# Side-chain replacements in a minibinder against an XRE family regulator

A phenylalanine near the end of the chain marked the binding site on this target, an XRE family transcriptional regulator from Alphaproteobacteria. Its ring belonged to a hydrophobic patch edged with charged residues.

Target sequence: MILRERIAKNLRRLRHATGLSQEELADRADVNRNYVGMLEREEHAATIDMLEKLAAVLEVDPIEFFRKDD

Starting binder sequence: PPPPSEEEERRNGEEADRAGREEYERLRARGDVAAMSPRERALVELYDHPERSPSRATARGAWDFLRALARRLAAR

A model of the two together, with the target as the first chain:
Amino acid sequence: MILRERIAKNLRRLRHATGLSQEELADRADVNRNYVGMLEREEHAATIDMLEKLAAVLEVDPIEFFRKDD
Amino acid sequence: PPPPSEEEERRNGEEADRAGREEYERLRARGDVAAMSPRERALVELYDHPERSPSRATARGAWDFLRALARRLAAR
Repeated sequence: MILRERIAKNLRRLRHATGLSQEELADRADVNRNYVGMLEREEHAATIDMLEKLAAVLEVDPIEFFRKDD
Repeated sequence: PPPPSEEEERRNGEEADRAGREEYERLRARGDVAAMSPRERALVELYDHPERSPSRATARGAWDFLRALARRLAAR
């Protein structure tokens, strides 16, 4: 699934850039701690609401989840 | 209201993902790409070219489409 893979890679990159652990990001975004890890492992599809919450904590536009980094 | 459970969040994510792909397939089945709105074209382009990094305009269009789709699904 193209979106799931793209979201996973961008989430990991953006989270790493902020220095937050998966747990810290989840706590600040008010999402289940397990879901950040599951998204990054492509084990779960993100909802639009979840992506908005994560983007707000990471201080990025949600469209960054769709971009592909080389 | 209480936060959704892990299984509920997983199911909600799977439903949104399925809905987005079904809409993509519906748009492609129309066979009239020239009649698509900019947002519809952005979604189609994203799905058709998974190997590319979309422009910011394309990524914005795809996001706006998916957000609008999610709103339509929530209104049902």

All structures here were modeled, so every effect on binding is a prediction rather than a measurement.

The 76-residue binder met that phenylalanine, target F66, with helix 2, helix 3 and the loop between them. Helix 1 lay along target Y35, H44 and A45. Each variant was built from and compared with the running best, initially the starting design.

## D17->G, L46->F and R60->K

Together, these replacements were expected to hurt. Binder D17 had rested against target M1 and A45, L46 against target L3 and F66, and R60 had paired with target D61. With a change in every helix and no reliable placement for the variant, the cause remained open.

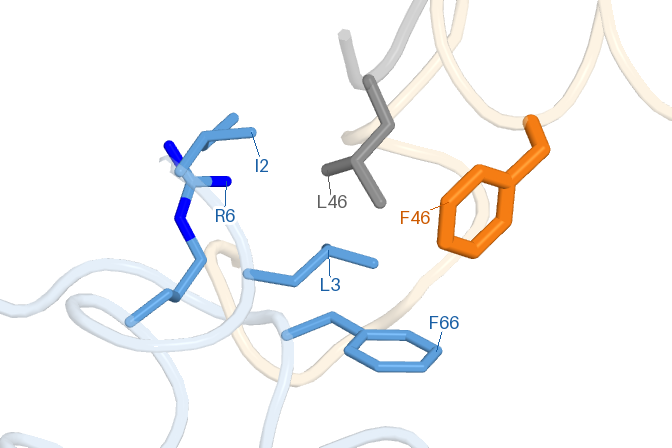
L46->F overlaid on the earlier pose near target L3 and F66, with the old side chain gray, the new one orange and target residues blue. These views use one predicted model apiece and draw its polar contacts as dashes; the text goes by what most predictions agree on, which may be fewer bonds.

## E7->W, E51->F and R52->M

This variant was expected to hurt badly. Binder E7 had only grazed target Y35, while loop residues E51 and R52 had made backbone hydrogen bonds to target K68 and R6. Hydrophobic side chains might have reshaped the loop, but the model was too uncertain to tell.

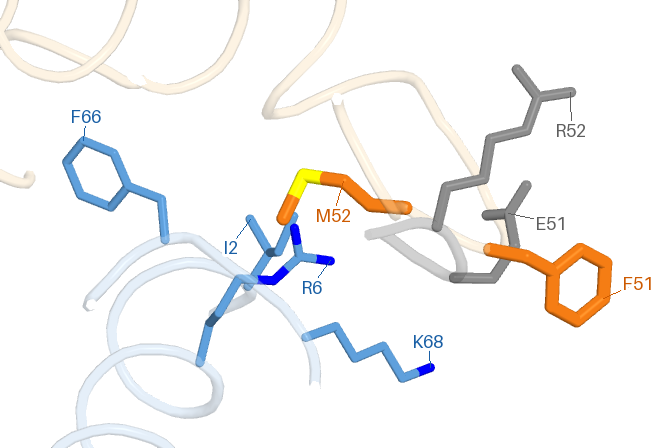
R52->M and E51->F overlaid on the earlier pose near target R6 and K68.

## E9->R

Reversing this charge in helix 1 was expected to hurt greatly. Binder E9 had lain against target Y35 and M50, and the arginine variant could not be placed reliably. No salt bridge had been at stake, so the contacts offered little explanation.

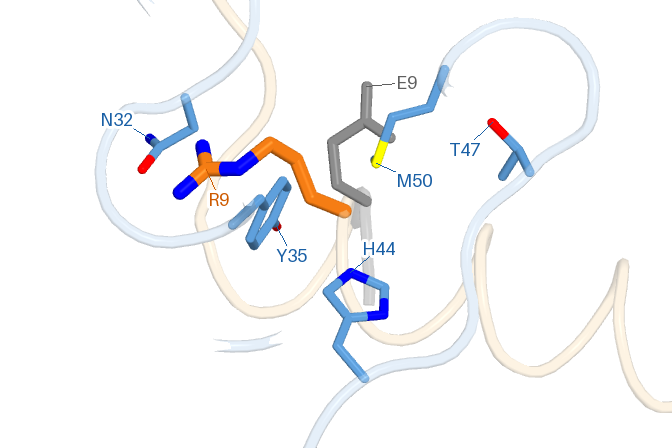
E9->R overlaid on the earlier pose near target Y35 and M50.

## R60->S

Serine at this helix 3 position was expected to hurt severely. Binder R60 had formed a salt bridge with target D61 and leaned on I63. The new complex was uncertain, but serine, short and neutral, probably could do neither job.

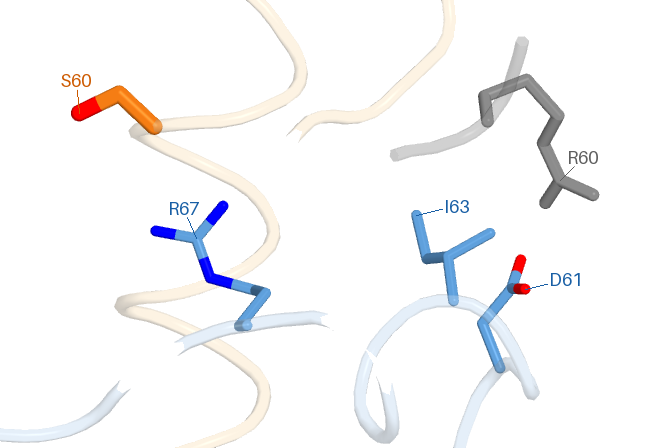
R60->S overlaid on the earlier pose near target D61 and I63.

## E9->F

An aromatic ring here was expected to hurt a great deal. Phenylalanine might have seemed suited to the glutamate's neighbors, target Y35 and M50, yet no dependable binding arrangement emerged.

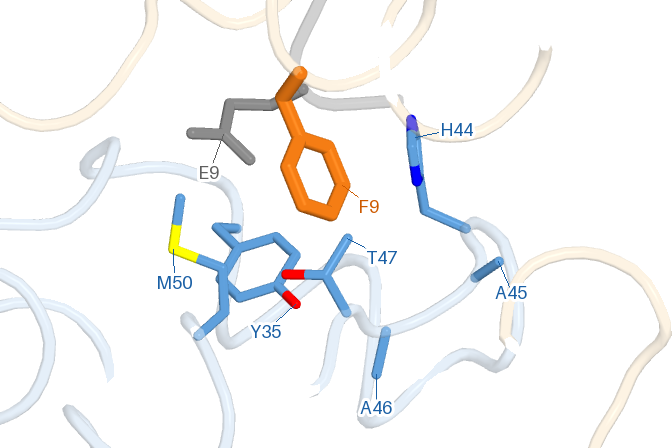
E9->F beside target Y35, T47 and M50.

## P54->Y

This loop replacement was expected to help greatly, and the variant became the running best. Binder P54 had touched target F66 and R67, with a backbone hydrogen bond to the latter, whereas tyrosine lay against target R6. Elsewhere, binder E6 reached target M38, E9 hydrogen-bonded to the backbone of target N32, and L66 met target I48. The benefit may therefore have come from a wider resettling of the interface.

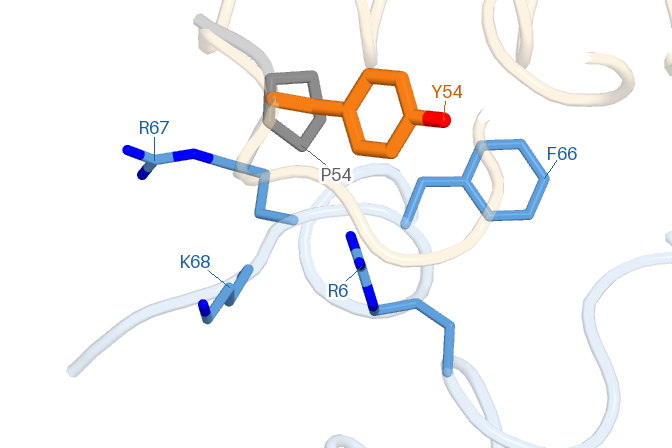
P54->Y beside target R6, F66 and R67.

## D17->Y

Tyrosine at this helix 1 position was expected to hurt sharply. In the running best, binder D17 had hydrogen-bonded to the backbone of target M1 and formed a salt bridge with target R4. The variant lacked a trustworthy model, but losing the negative charge was a plausible cause.

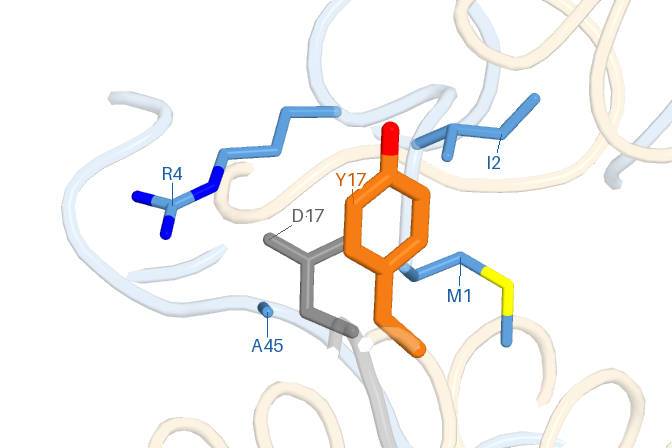
D17->Y overlaid on the earlier pose near target M1, R4 and A45.

## N12->R

The replacement was expected to hurt badly. Binder N12, in helix 1, had only brushed target T47, and so faint a contact did not explain why the variant found no convincing fit.

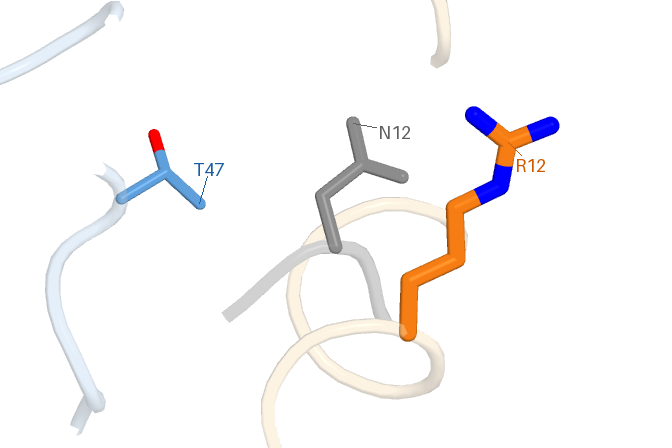
N12->R overlaid on the earlier pose near target T47.

## P50->I, W63->L and L66->V

These replacements were expected to hurt severely. Binder W63 had spread across the hydrophobic patch, including target I48, L51, I63 and F66, with binder L66 alongside. The backbone of binder P50 had bonded to target R6. Smaller side chains on helix 3 may have left the patch poorly covered, although the complex was uncertain and the loop had changed too.

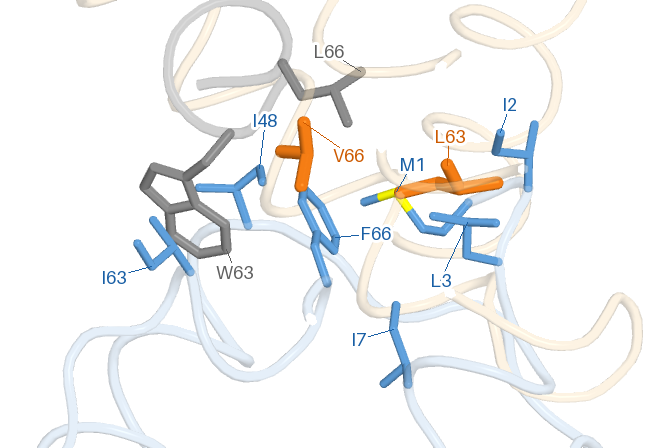
W63->L and L66->V overlaid on the earlier pose near target I48, I63 and F66.

## E9->F, R56->E and W63->F

The combination was expected to hurt. Binder F9 stayed against target Y35 but lacked the hydrogen bond to N32. Binder E56 gave up the salt bridge to target E64, and F63 kept most of the tryptophan's contacts but missed target L51. Any of these losses might have outweighed a new hydrogen bond from binder S53 to target D70.

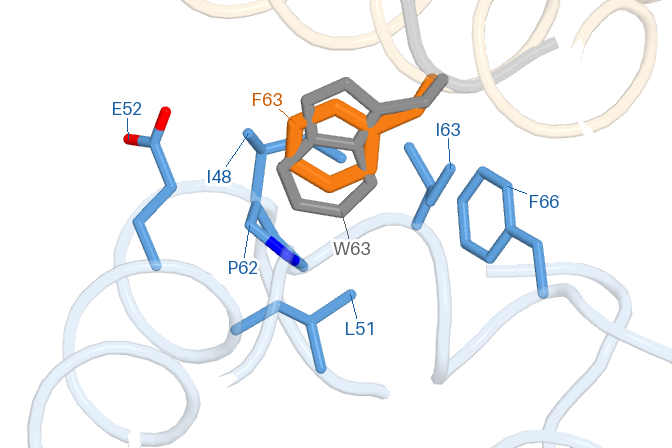
W63->F among target I48, L51, I63 and F66.

## N12->R, A16->L and Y54->P

This set was expected to help, and all three replacements passed into the running best. Where binder A16 had skimmed target A46 and T47, leucine reached target I48, bringing helix 1 onto the hydrophobic patch. The restored P54 regained its contacts with target F66 and R67, while R12 hardly met target T47.

Arginine at 12 had fared poorly alone, and proline at 54 had trailed tyrosine. That made L16 the likeliest contributor, but no variant isolated it.

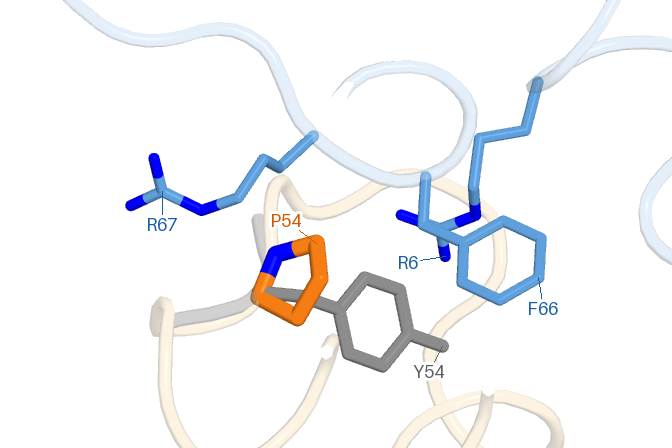
Y54->P beside target R6, F66 and R67.

## E14->W

Tryptophan in helix 1 was expected to help, and it joined the running best. Binder E14 had by then only grazed target A45, whereas W14 lay against target R4, H44 and A45. A broad indole ring suits the flat groups of arginine and histidine, which probably made up for the lost contact between binder A70 and target I48.

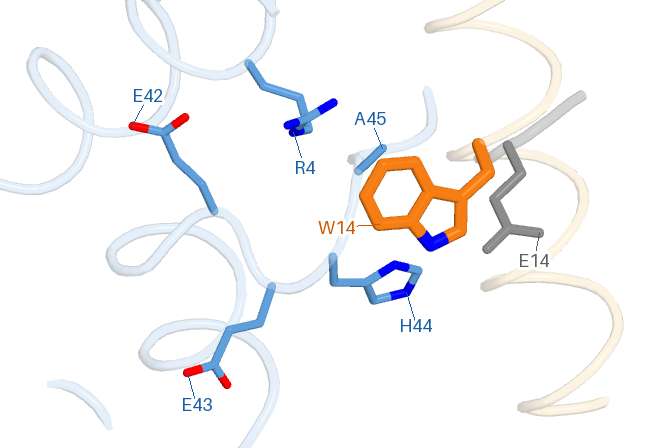
E14->W beside target R4, H44 and A45.

## R10->K, W14->Y and R52->Y

The variant was expected to hurt greatly. Binder R10 and W14 had both rested on target H44, and the backbone of R52 had bonded to target R6. Both helix 1 replacements were chemically conservative, but without a reliable complex their effects could not be separated from the loop change.

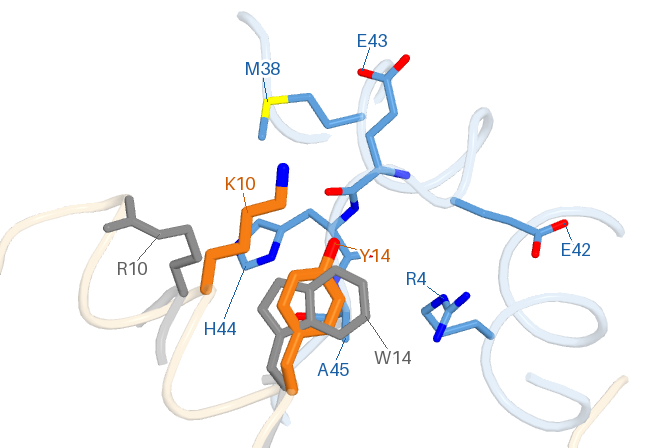
W14->Y and R10->K overlaid on the earlier pose near target R4, H44 and A45.

## R12->N, W14->E and W63->Y

Two reversions and a tyrosine were together expected to hurt. Binder E14 exchanged the ring's packing for a salt bridge with target R4, and N12 remained marginal. Binder Y63 hydrogen-bonded to target E52 but no longer reached L51. The new polar contacts apparently did not repay the lost packing.

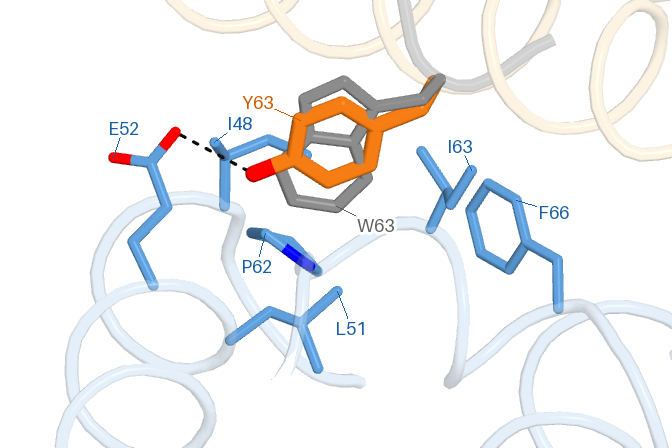
W63->Y among target L51, E52, I63 and F66.

## P50->F

Phenylalanine in the loop was expected to hurt badly. Binder P50 had sat against target I2, between residues whose backbones bonded to target R6. Proline's rigidity may have organized that stretch, or the larger ring may not have fitted; the model was too doubtful to decide.

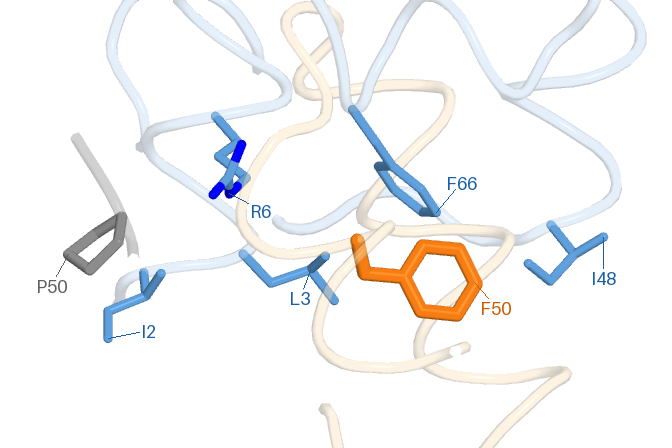
P50->F overlaid on the earlier pose near target I2 and R6.

## Y47->M, H49->W and W63->D

Jointly, these were expected to hurt severely. Binder Y47 had touched target I2, the H49 backbone had bonded to target R6, and W63 had covered the hydrophobic patch. No credible complex emerged. Burying aspartate on a nonpolar surface is costly, making it a likely, though unproven, cause.

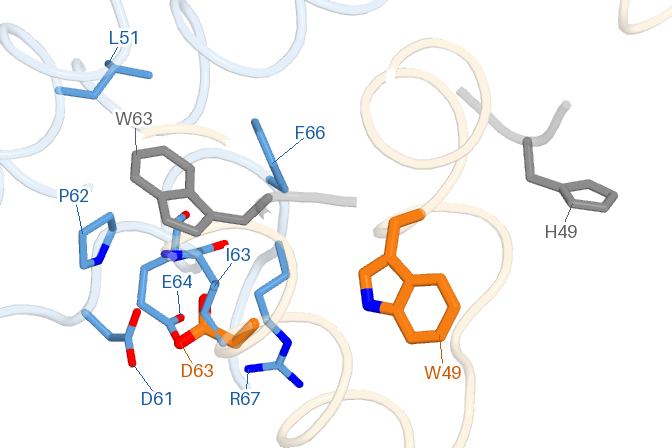
W63->D and H49->W overlaid on the earlier pose near target L51, I63 and F66.

## R12->Y

Tyrosine here was expected to hurt. Like arginine, it scarcely reached target T47, but other helix 1 contacts shifted. Binder E15 gained a salt bridge to target R4 and L16 a backbone hydrogen bond to target A46, while E6 and E9 lost hydrogen bonds to target N32 and T47. The effect therefore seemed indirect.

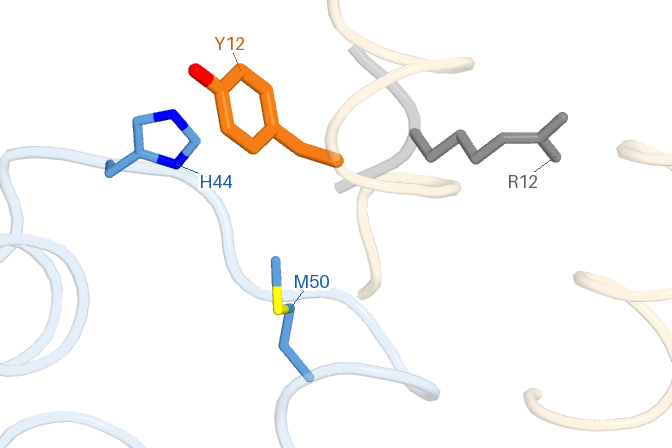
R12->Y near target H44 and M50, with the old binder overlaid on the new pose.

## R12->N, W14->E and R56->E

This trio was expected to hurt. Binder N12 stayed peripheral, and E14 again traded broad packing for a salt bridge with target R4. Binder E56 removed a positive charge near target R67 but forfeited the pairing with target E64 and most contact with I63. Relieving that repulsion seemed insufficient to offset the combined losses.

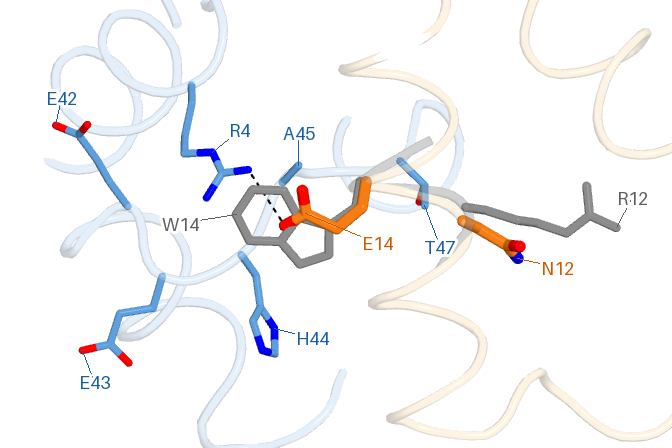
W14->E and R12->N beside target R4, H44, A45 and T47.

## What this target wanted from a binder

The best design overall came from the E14->W variant. It differed from the start by N12->R, E14->W and A16->L, which together were expected to help greatly, and its interface was modeled with confidence.

Final binder sequence: PPPPSEEEERRRGWELDRAGREEYERLRARGDVAAMSPRERALVELYDHPERSPSRATARGAWDFLRALARRLAAR

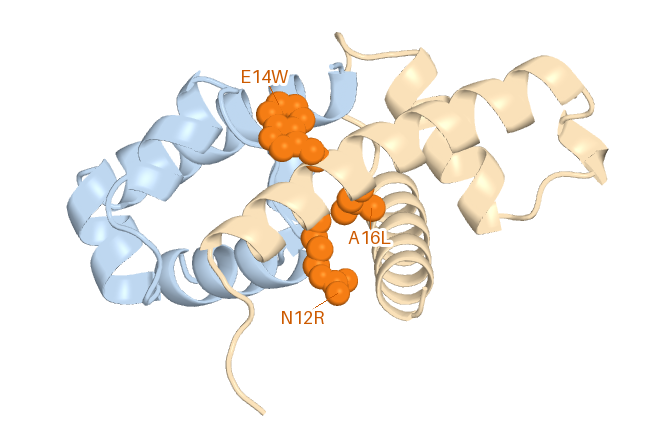
The whole final complex, with the target pale blue, the binder pale orange and side chains that differ from the start as orange spheres.

The predictions favored generous coverage of the hydrophobic patch: tryptophan at binder position 63, supported by L66 against target F66 and L16 against target I48. They also favored a second tryptophan, at 14, against target R4, H44 and A45.

Around these, they favored complementary charges, with binder D17, R56 and R60 facing target R4, E64 and D61, respectively. They preferred glutamate at 9, and proline at 50 in a loop that offered its backbone to target R6. At 54, tyrosine won the only direct comparison, although the best design carried proline.

The predictions argued against removing the charges at 17 and 60 or putting phenylalanine at 50. Every variant that replaced W63 also lost ground, though always alongside other changes. Position 12 called for caution, since it mattered despite making almost no contact.